The target is an HTH araC/xylS-type domain-containing protein from Xanthomonas phaseoli, possibly just one domain of it: MPSSETVPLTVVQSVNRALDYIEVNLAGQLSLSLIAGAACVSPFHFQRMFRAVMGETPHAFVLRRRLENALGDISQRSRSPLTDIALSRGFS

The starting design is a 70-residue minibinder: MSLELLEAIIASIPYLSKRFLRYMGERLLASDDPEAARAFEQLAARVEEESEDPELRRFFRRLVEAKRAA

The site is a largely greasy patch formed by the target's Val12, Val15, Leu19, Val53, Met54 and Phe61. Around it lie the polar Asn16, Asp20, Glu23, Glu56 and Arg64, and a loop near the target's N-terminus. The binder approaches with its first two helices and the loop between them.

The structures and outcomes here all come from a computer model, and however plausible, none has been checked by experiment. Each variant makes replacements in the incumbent, the best binder so far, and is compared with it.

What does Leu5Ile/Ser12Ala/Arg19Leu do to the starting design? On the binder's first helix, Leu5 rests against target Val7 and Val53, and Ser12 grazes target Leu9 and Gln13. Arg19, on the second, lies along target Leu19 and Glu23 and forms a salt bridge with Asp20. Predicted affinity falls sharply, and the model finds no convincing way to dock the variant. Losing the salt bridge is a plausible cause, though the replacements cannot be separated.

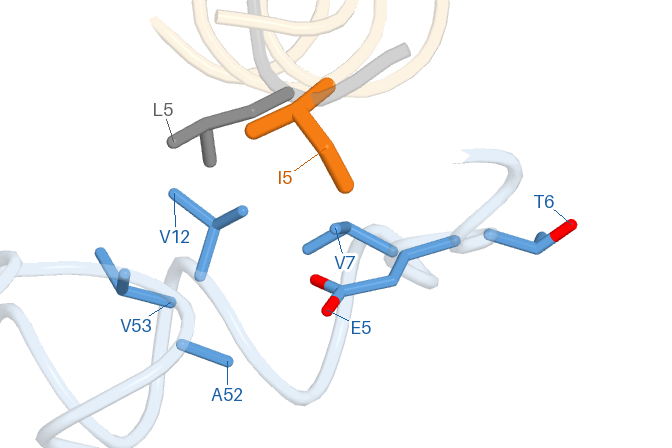
Leu5Ile, overlaid on the earlier pose near target Val7 and Val53, with the old side chain gray, the new one orange and target residues blue. These views use one predicted model apiece and draw its polar contacts as dashes; the text follows the consensus of the predictions, so the two can differ.

What about Ser12His alone, at that position on the fringe of target Leu9 and Gln13? Predicted affinity rises substantially, and this variant becomes the incumbent. The histidine packs against target Leu9, while binder Glu4 and Leu5 reach target Pro8, and Leu5 also meets Val11. Binder Arg27 loses its salt bridge to target Glu56, but better packing along the first helix seems to outweigh that.

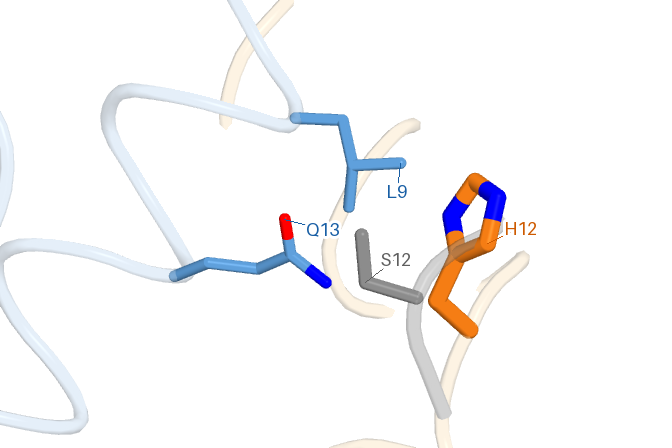
Ser12His beside target Leu9 and Gln13.

How does Ala8Glu/Leu16Trp/Phe20Tyr fare? Binder Ala8 touches target Pro8 and Leu9, and Leu16, in the loop, touches target Val12 and Asn16. Phe20, on the second helix, sits among target Val12, Val15, Asn16, Leu19 and Val53. The variant underperforms badly in silico. The pose shifts: Glu8 hydrogen-bonds to the backbone of target Val7, Trp16 covers target Val12, Val15 and Val53, and Tyr20 hydrogen-bonds to the Val53 backbone. Binder Glu4 and Leu5 lose their newly won contacts, which may be part of the cost.

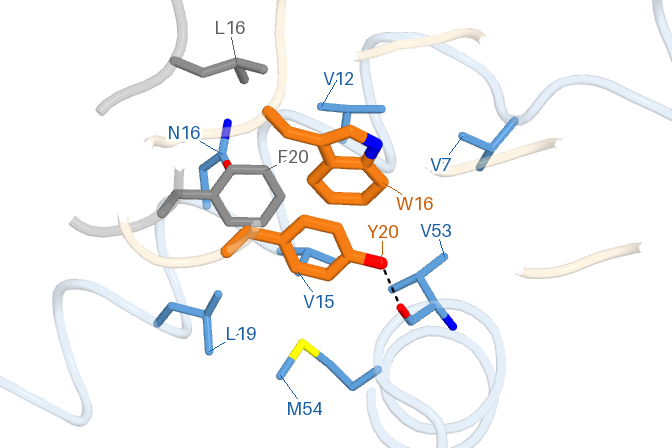
Phe20Tyr and Leu16Trp among target Val12, Val15, Leu19, Val53 and Met54.

And Leu16Trp by itself, replacing the leucine on target Val12 and Asn16? Predicted affinity decreases. The indole again reaches target Val12, Val15 and Val53, the pose again shifts, and the binder's first helix lets go of target Pro8 and Val11. Binder Phe20 already touches the valines the indole reaches, so the rings may be competing for room.

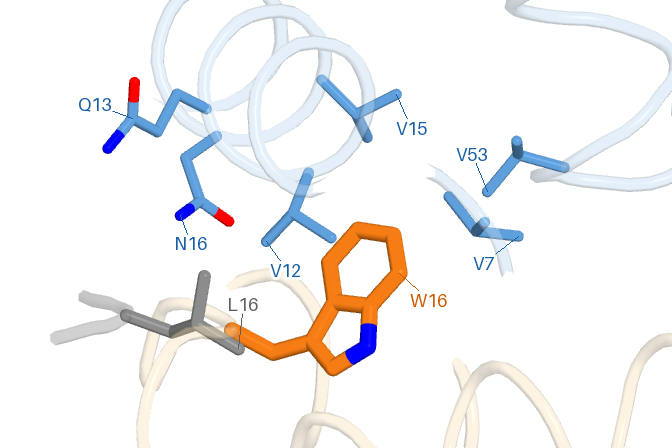
Leu16Trp with target Val12, Val15, Asn16 and Val53.

What comes of Ile9Asn/Leu16Trp/Phe20Leu? Binder Ile9, on the first helix, leans on target Val12, as do Leu16 and the more central Phe20. The combination is predicted to impair binding severely, leaving no reliable pose. A polar amide at 9 and a smaller side chain at 20 could both leave the greasy patch poorly covered.

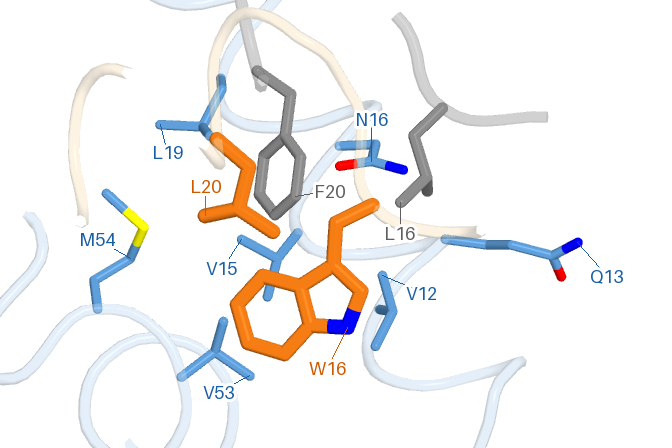
Phe20Leu and Leu16Trp near target Val12, Val15, Leu19 and Val53.

Where does Met1Glu/Ala8Gln/Leu16Asp lead? The binder's Met1 only brushes target Ala52 and Val53, Ala8 sits on target Pro8 and Leu9, and Leu16 on target Val12 and Asn16. Predicted affinity falls steeply, with no dependable complex to inspect. Every replacement puts a polar group by nonpolar surface, and a carboxylate against target Val12 looks especially costly, although it is not tested alone.

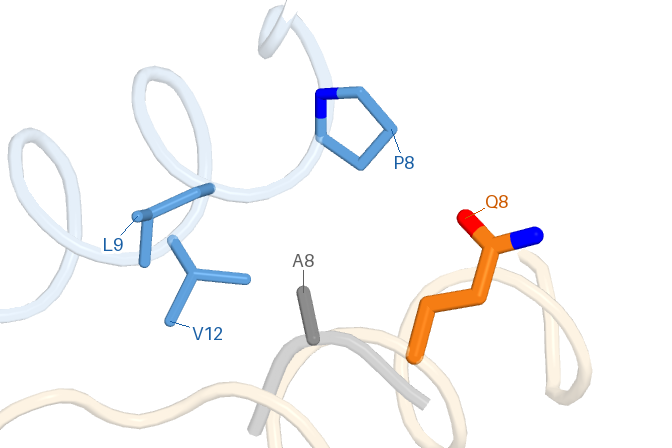
Ala8Gln, overlaid on the earlier pose, by target Pro8, Leu9 and Val12.

What is the effect of Leu5Ile/Ile9Tyr/Tyr23Trp? Binder Leu5 now touches target Pro8, Val11, Val12, Ala52 and Val53, and Ile9 touches Val12. Tyr23, on the second helix, lies over target Leu19, Met54 and Phe61 and hydrogen-bonds to Glu56 and Arg64. This variant does far worse in silico and cannot be placed with confidence. The larger rings may not fit, or the altered branching at 5 may spoil the packing.

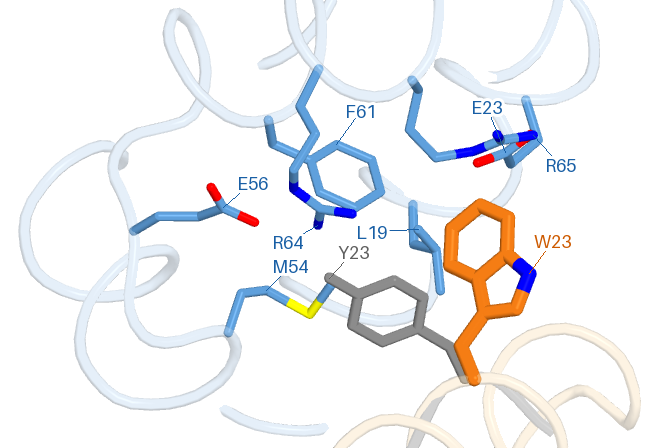
Tyr23Trp, overlaid on the earlier pose, near target Leu19, Met54, Glu56, Phe61 and Arg64.

What does Phe20Ala do, at the binder position that spans target Val12, Val15, Asn16, Leu19 and Val53? Predicted affinity drops a long way, and no credible pose remains. A methyl group probably leaves a hole in the middle of the interface where the ring was.

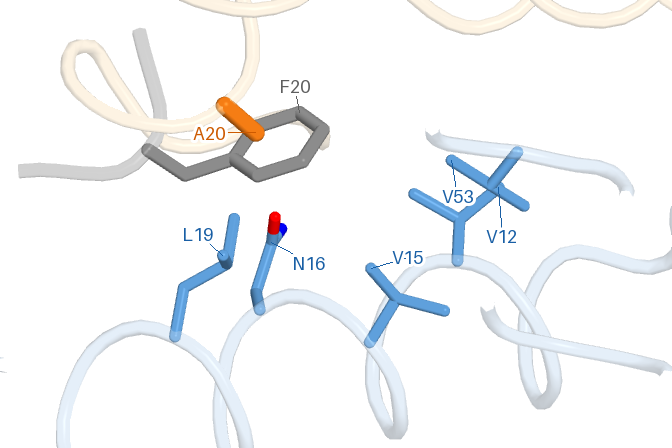
Phe20Ala facing target Val12, Val15, Asn16, Leu19 and Val53.

And Phe20Tyr, which adds a hydroxyl to that same ring among the target's valines and Leu19? It too is predicted to impair binding greatly, and the model settles on no pose. A buried hydroxyl needs space and a hydrogen-bond partner, and with the binder's other residues as they are, it may not find them.

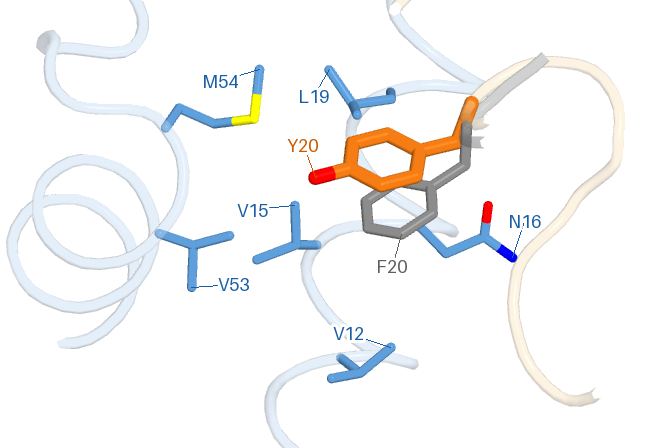
Phe20Tyr facing target Val15, Leu19, Val53 and Met54.

How does Ala8Glu/His12Ser/Ile13Ala compare? All lie on the binder's first helix, where Ala8 touches target Pro8 and Leu9, His12 touches Leu9, and Ile13 has no lasting contact. The variant outperforms the incumbent in silico and takes its place. Glu8 hydrogen-bonds to target Thr10 and to the backbone of Val11 and Val12, while the restored Ser12 only skims the target. Binder Leu16 gains target Gln13, and Leu5 loses target Pro8 and Val12. The glutamate's bonds are an appealing explanation, but its companions may also matter.

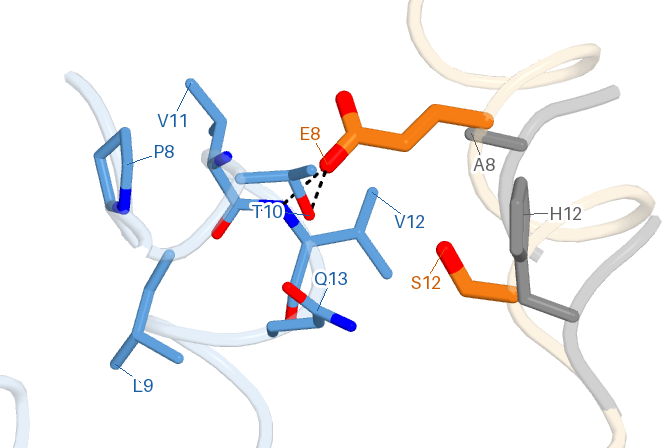
Ala8Glu and His12Ser along target Pro8 to Gln13.

What happens with Tyr15Trp/Arg19Ala/Tyr23Val? Binder Tyr15, on the first helix, grazes target Gln13, and Arg19 pairs with target Asp20. Tyr23 now packs against target Leu19 and Phe61 and hydrogen-bonds to Glu23 and Arg65. Predicted affinity decreases markedly. Trp15 scarcely reaches target Asn16, Ala19 keeps only a contact with target Glu23, and Val23 touches just target Met54. Binder Glu8 loses its bonds to the target backbone too. Shortening the second helix's side chains probably gives up too much polar and nonpolar contact together.

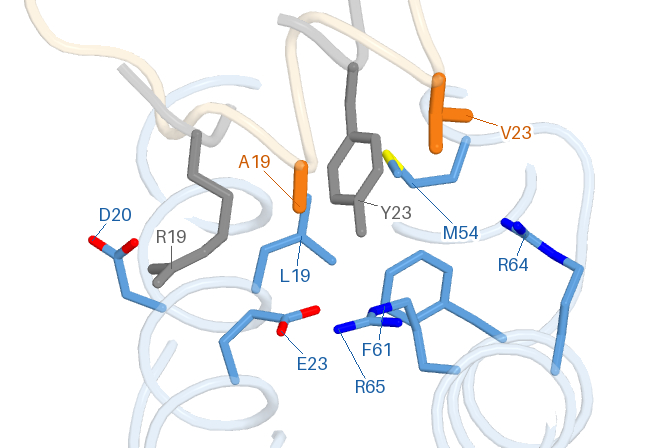
Tyr23Val and Arg19Ala opposite target Leu19, Asp20, Glu23, Met54 and Phe61.

What about Glu8Asp, which keeps the charge of the side chain bonded to target Thr10, Val11 and Val12 but removes a methylene? Predicted affinity falls heavily, and the docking becomes uncertain. Since alanine served here in earlier incumbents, lost bonds may not be the whole story. The shorter acid might bring its charge close to the target without reaching its partners, and aspartate also suits helices less well.

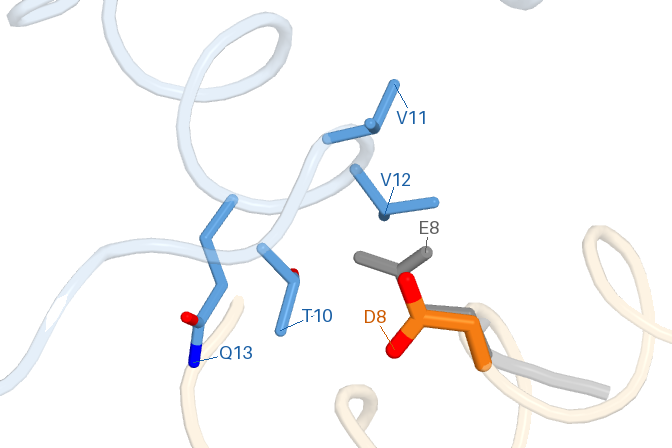
Glu8Asp, overlaid on the earlier pose, near target Thr10, Val11 and Val12.

How does the incumbent take Leu16Trp/Lys18Pro/Phe20Tyr? Binder Leu16 touches target Val12, Gln13 and Asn16, Phe20 holds its central spot, and Lys18, at the start of the second helix, makes no steady contact. Predicted affinity increases, and the variant is carried forward. In a shifted pose, Trp16 covers target Val7, Val12, Val15 and Val53. Tyr20 packs against target Val15, Leu19, Val53 and Met54 and hydrogen-bonds to the Val53 backbone. Binder Ser12 bonds to the backbone of target Val7 and Tyr15 meets target Leu9, while Glu8 trades target Thr10 for Thr6.

Context evidently matters. Each aromatic replacement lost on its own in an earlier incumbent, and so did the pair alongside Glu8. This variant differs from that last attempt only in having Ser12, Ala13 and Pro18. Serine's new bond may suit the shifted pose, or proline, which stays clear of the target, may steady the start of its helix.

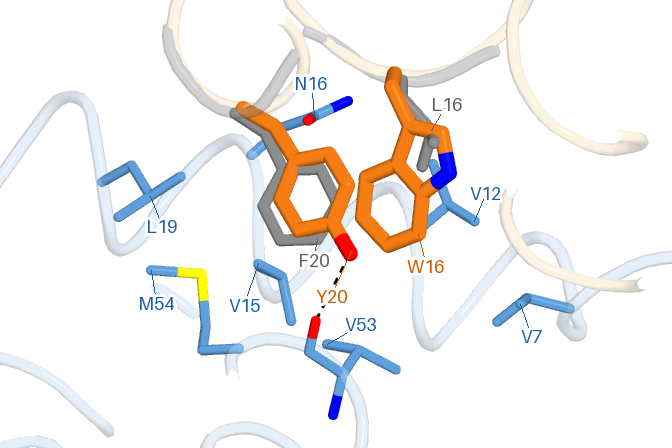
Phe20Tyr and Leu16Trp with target Val7, Val12, Val15, Val53 and Met54, the old binder overlaid on the new pose.

What does Tyr15Ile change? Binder Tyr15 now rests on target Leu9 and bonds through its backbone to target Asn16. The variant underperforms by a wide margin in silico. Isoleucine keeps the backbone bond but packs against target Val12 instead, suggesting that this pose benefits from a ring that can reach Leu9.

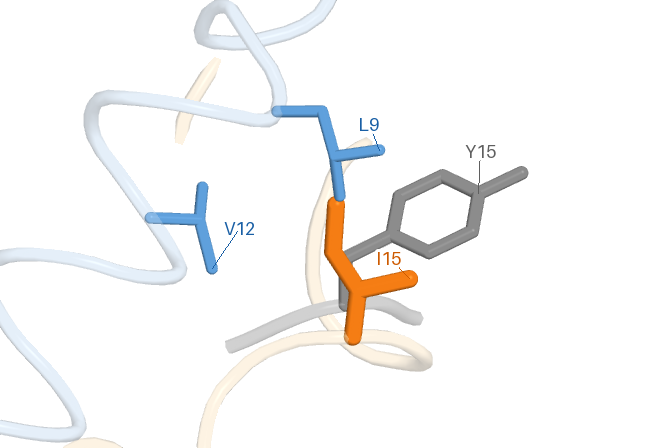
Tyr15Ile near target Leu9 and Val12.

Where does Ser17Asn/Tyr20Trp/Leu63Arg land? In the binder's loop, Ser17 hydrogen-bonds to target Asn16 through both side chain and backbone. Tyr20 fills the patch and bonds to target Val53, while Leu63, on the fourth helix, has no regular contact. Predicted affinity plunges, and no trustworthy pose emerges. Extra bulk at 17 or 20 could crowd the interface, or the arginine could unsettle the binder's fold.

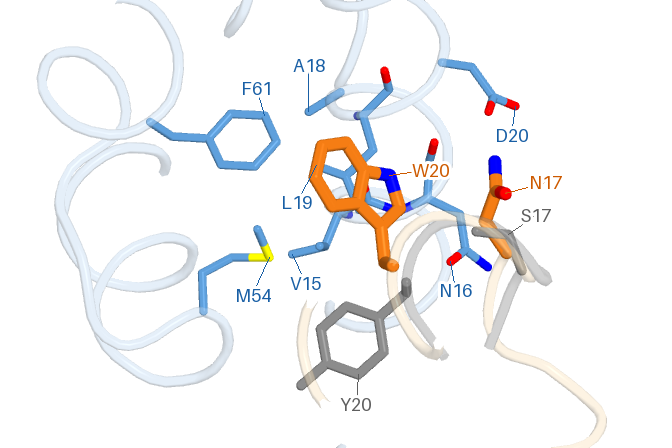
Tyr20Trp and Ser17Asn, overlaid on the earlier pose, near target Val15, Asn16, Leu19 and Met54.

What of Ser12Asn/Arg19Ile/Tyr20Lys? Binder Ser12 bonds to the backbone of target Val7, Arg19 pairs with target Asp20, and Tyr20 lies among target Val15, Leu19, Val53 and Met54. The set is predicted to impair binding drastically, and the model cannot dock it convincingly. It puts a charge opposite the greasy patch and a greasy side chain opposite an acid, and either could be responsible.

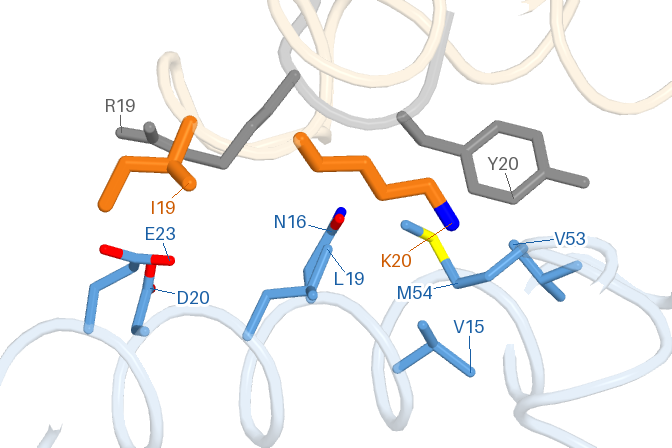
Tyr20Lys and Arg19Ile opposite target Val15, Leu19, Asp20, Glu23 and Val53.

How does Tyr23Phe/Ala30Asp/Phe59Gln perform? Binder Tyr23 now packs against target Met54 and Phe61 and hydrogen-bonds to Glu56 and the Met54 backbone. Ala30 and Phe59, on the second and fourth helices, do not steadily touch the target. Predicted affinity decreases. Phe23 packs against target Leu19, Glu23, Phe61 and Arg65 but makes no hydrogen bonds. The missing hydroxyl is a likely contributor, though the other replacements, still out of contact, could affect the binder's fold.

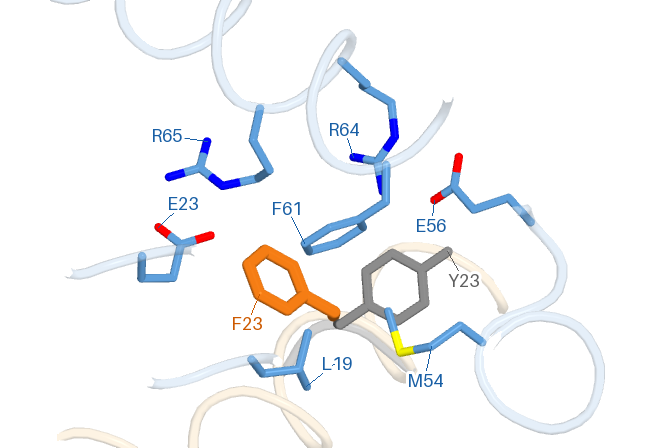
Tyr23Phe among target Leu19, Glu23, Met54, Glu56, Phe61 and Arg65.

The best design overall therefore carries Ala8Glu/Ile13Ala/Leu16Trp/Lys18Pro/Phe20Tyr, with position 12 back at serine. It far outperforms the start in silico, and the model is confident in its interface.

Its sequence is: MSLELLEEIIASAPYWSPRYLRYMGERLLASDDPEAARAFEQLAARVEEESEDPELRRFFRRLVEAKRAA

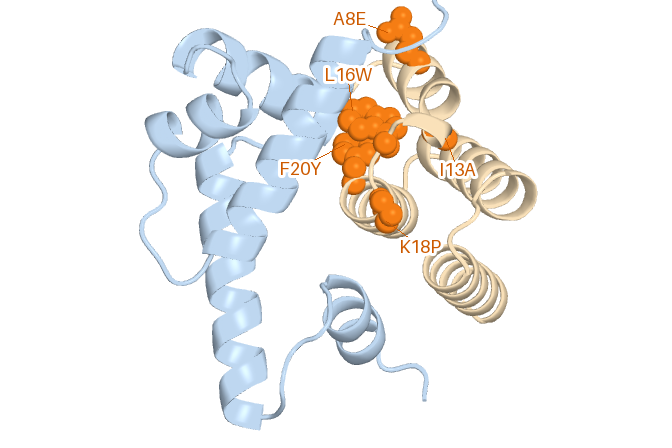
The whole final complex, with the target pale blue, the binder pale orange and side chains that differ from the start as orange spheres.

So what does this target want? The predictions favor aromatic cover for its greasy patch, with binder Trp16 over the target's valines and Tyr20 against Val15, Leu19, Val53 and Met54. That pair succeeds only in the company of Glu8, Ser12, Ala13 and Pro18; in the earlier designs, leucine and phenylalanine do better. Binder Tyr15 adds a ring against target Leu9, and Tyr23 combines packing on target Met54 and Phe61 with hydrogen bonding to Glu56.

Around the rim, the modelled interface uses binder Ser12 to bond the backbone of target Val7, Ser17 to bond target Asn16, Arg19 to pair with target Asp20, and Arg27 to bond the backbone of target Met54 and Gly55. The predictions argue most directly against alanine at binder position 20, isoleucine at 15 and aspartate at 8. Less certainly, since these came with other replacements, they discourage charges facing the greasy patch and the loss of the binder's Arg19 or its Tyr23 hydroxyl.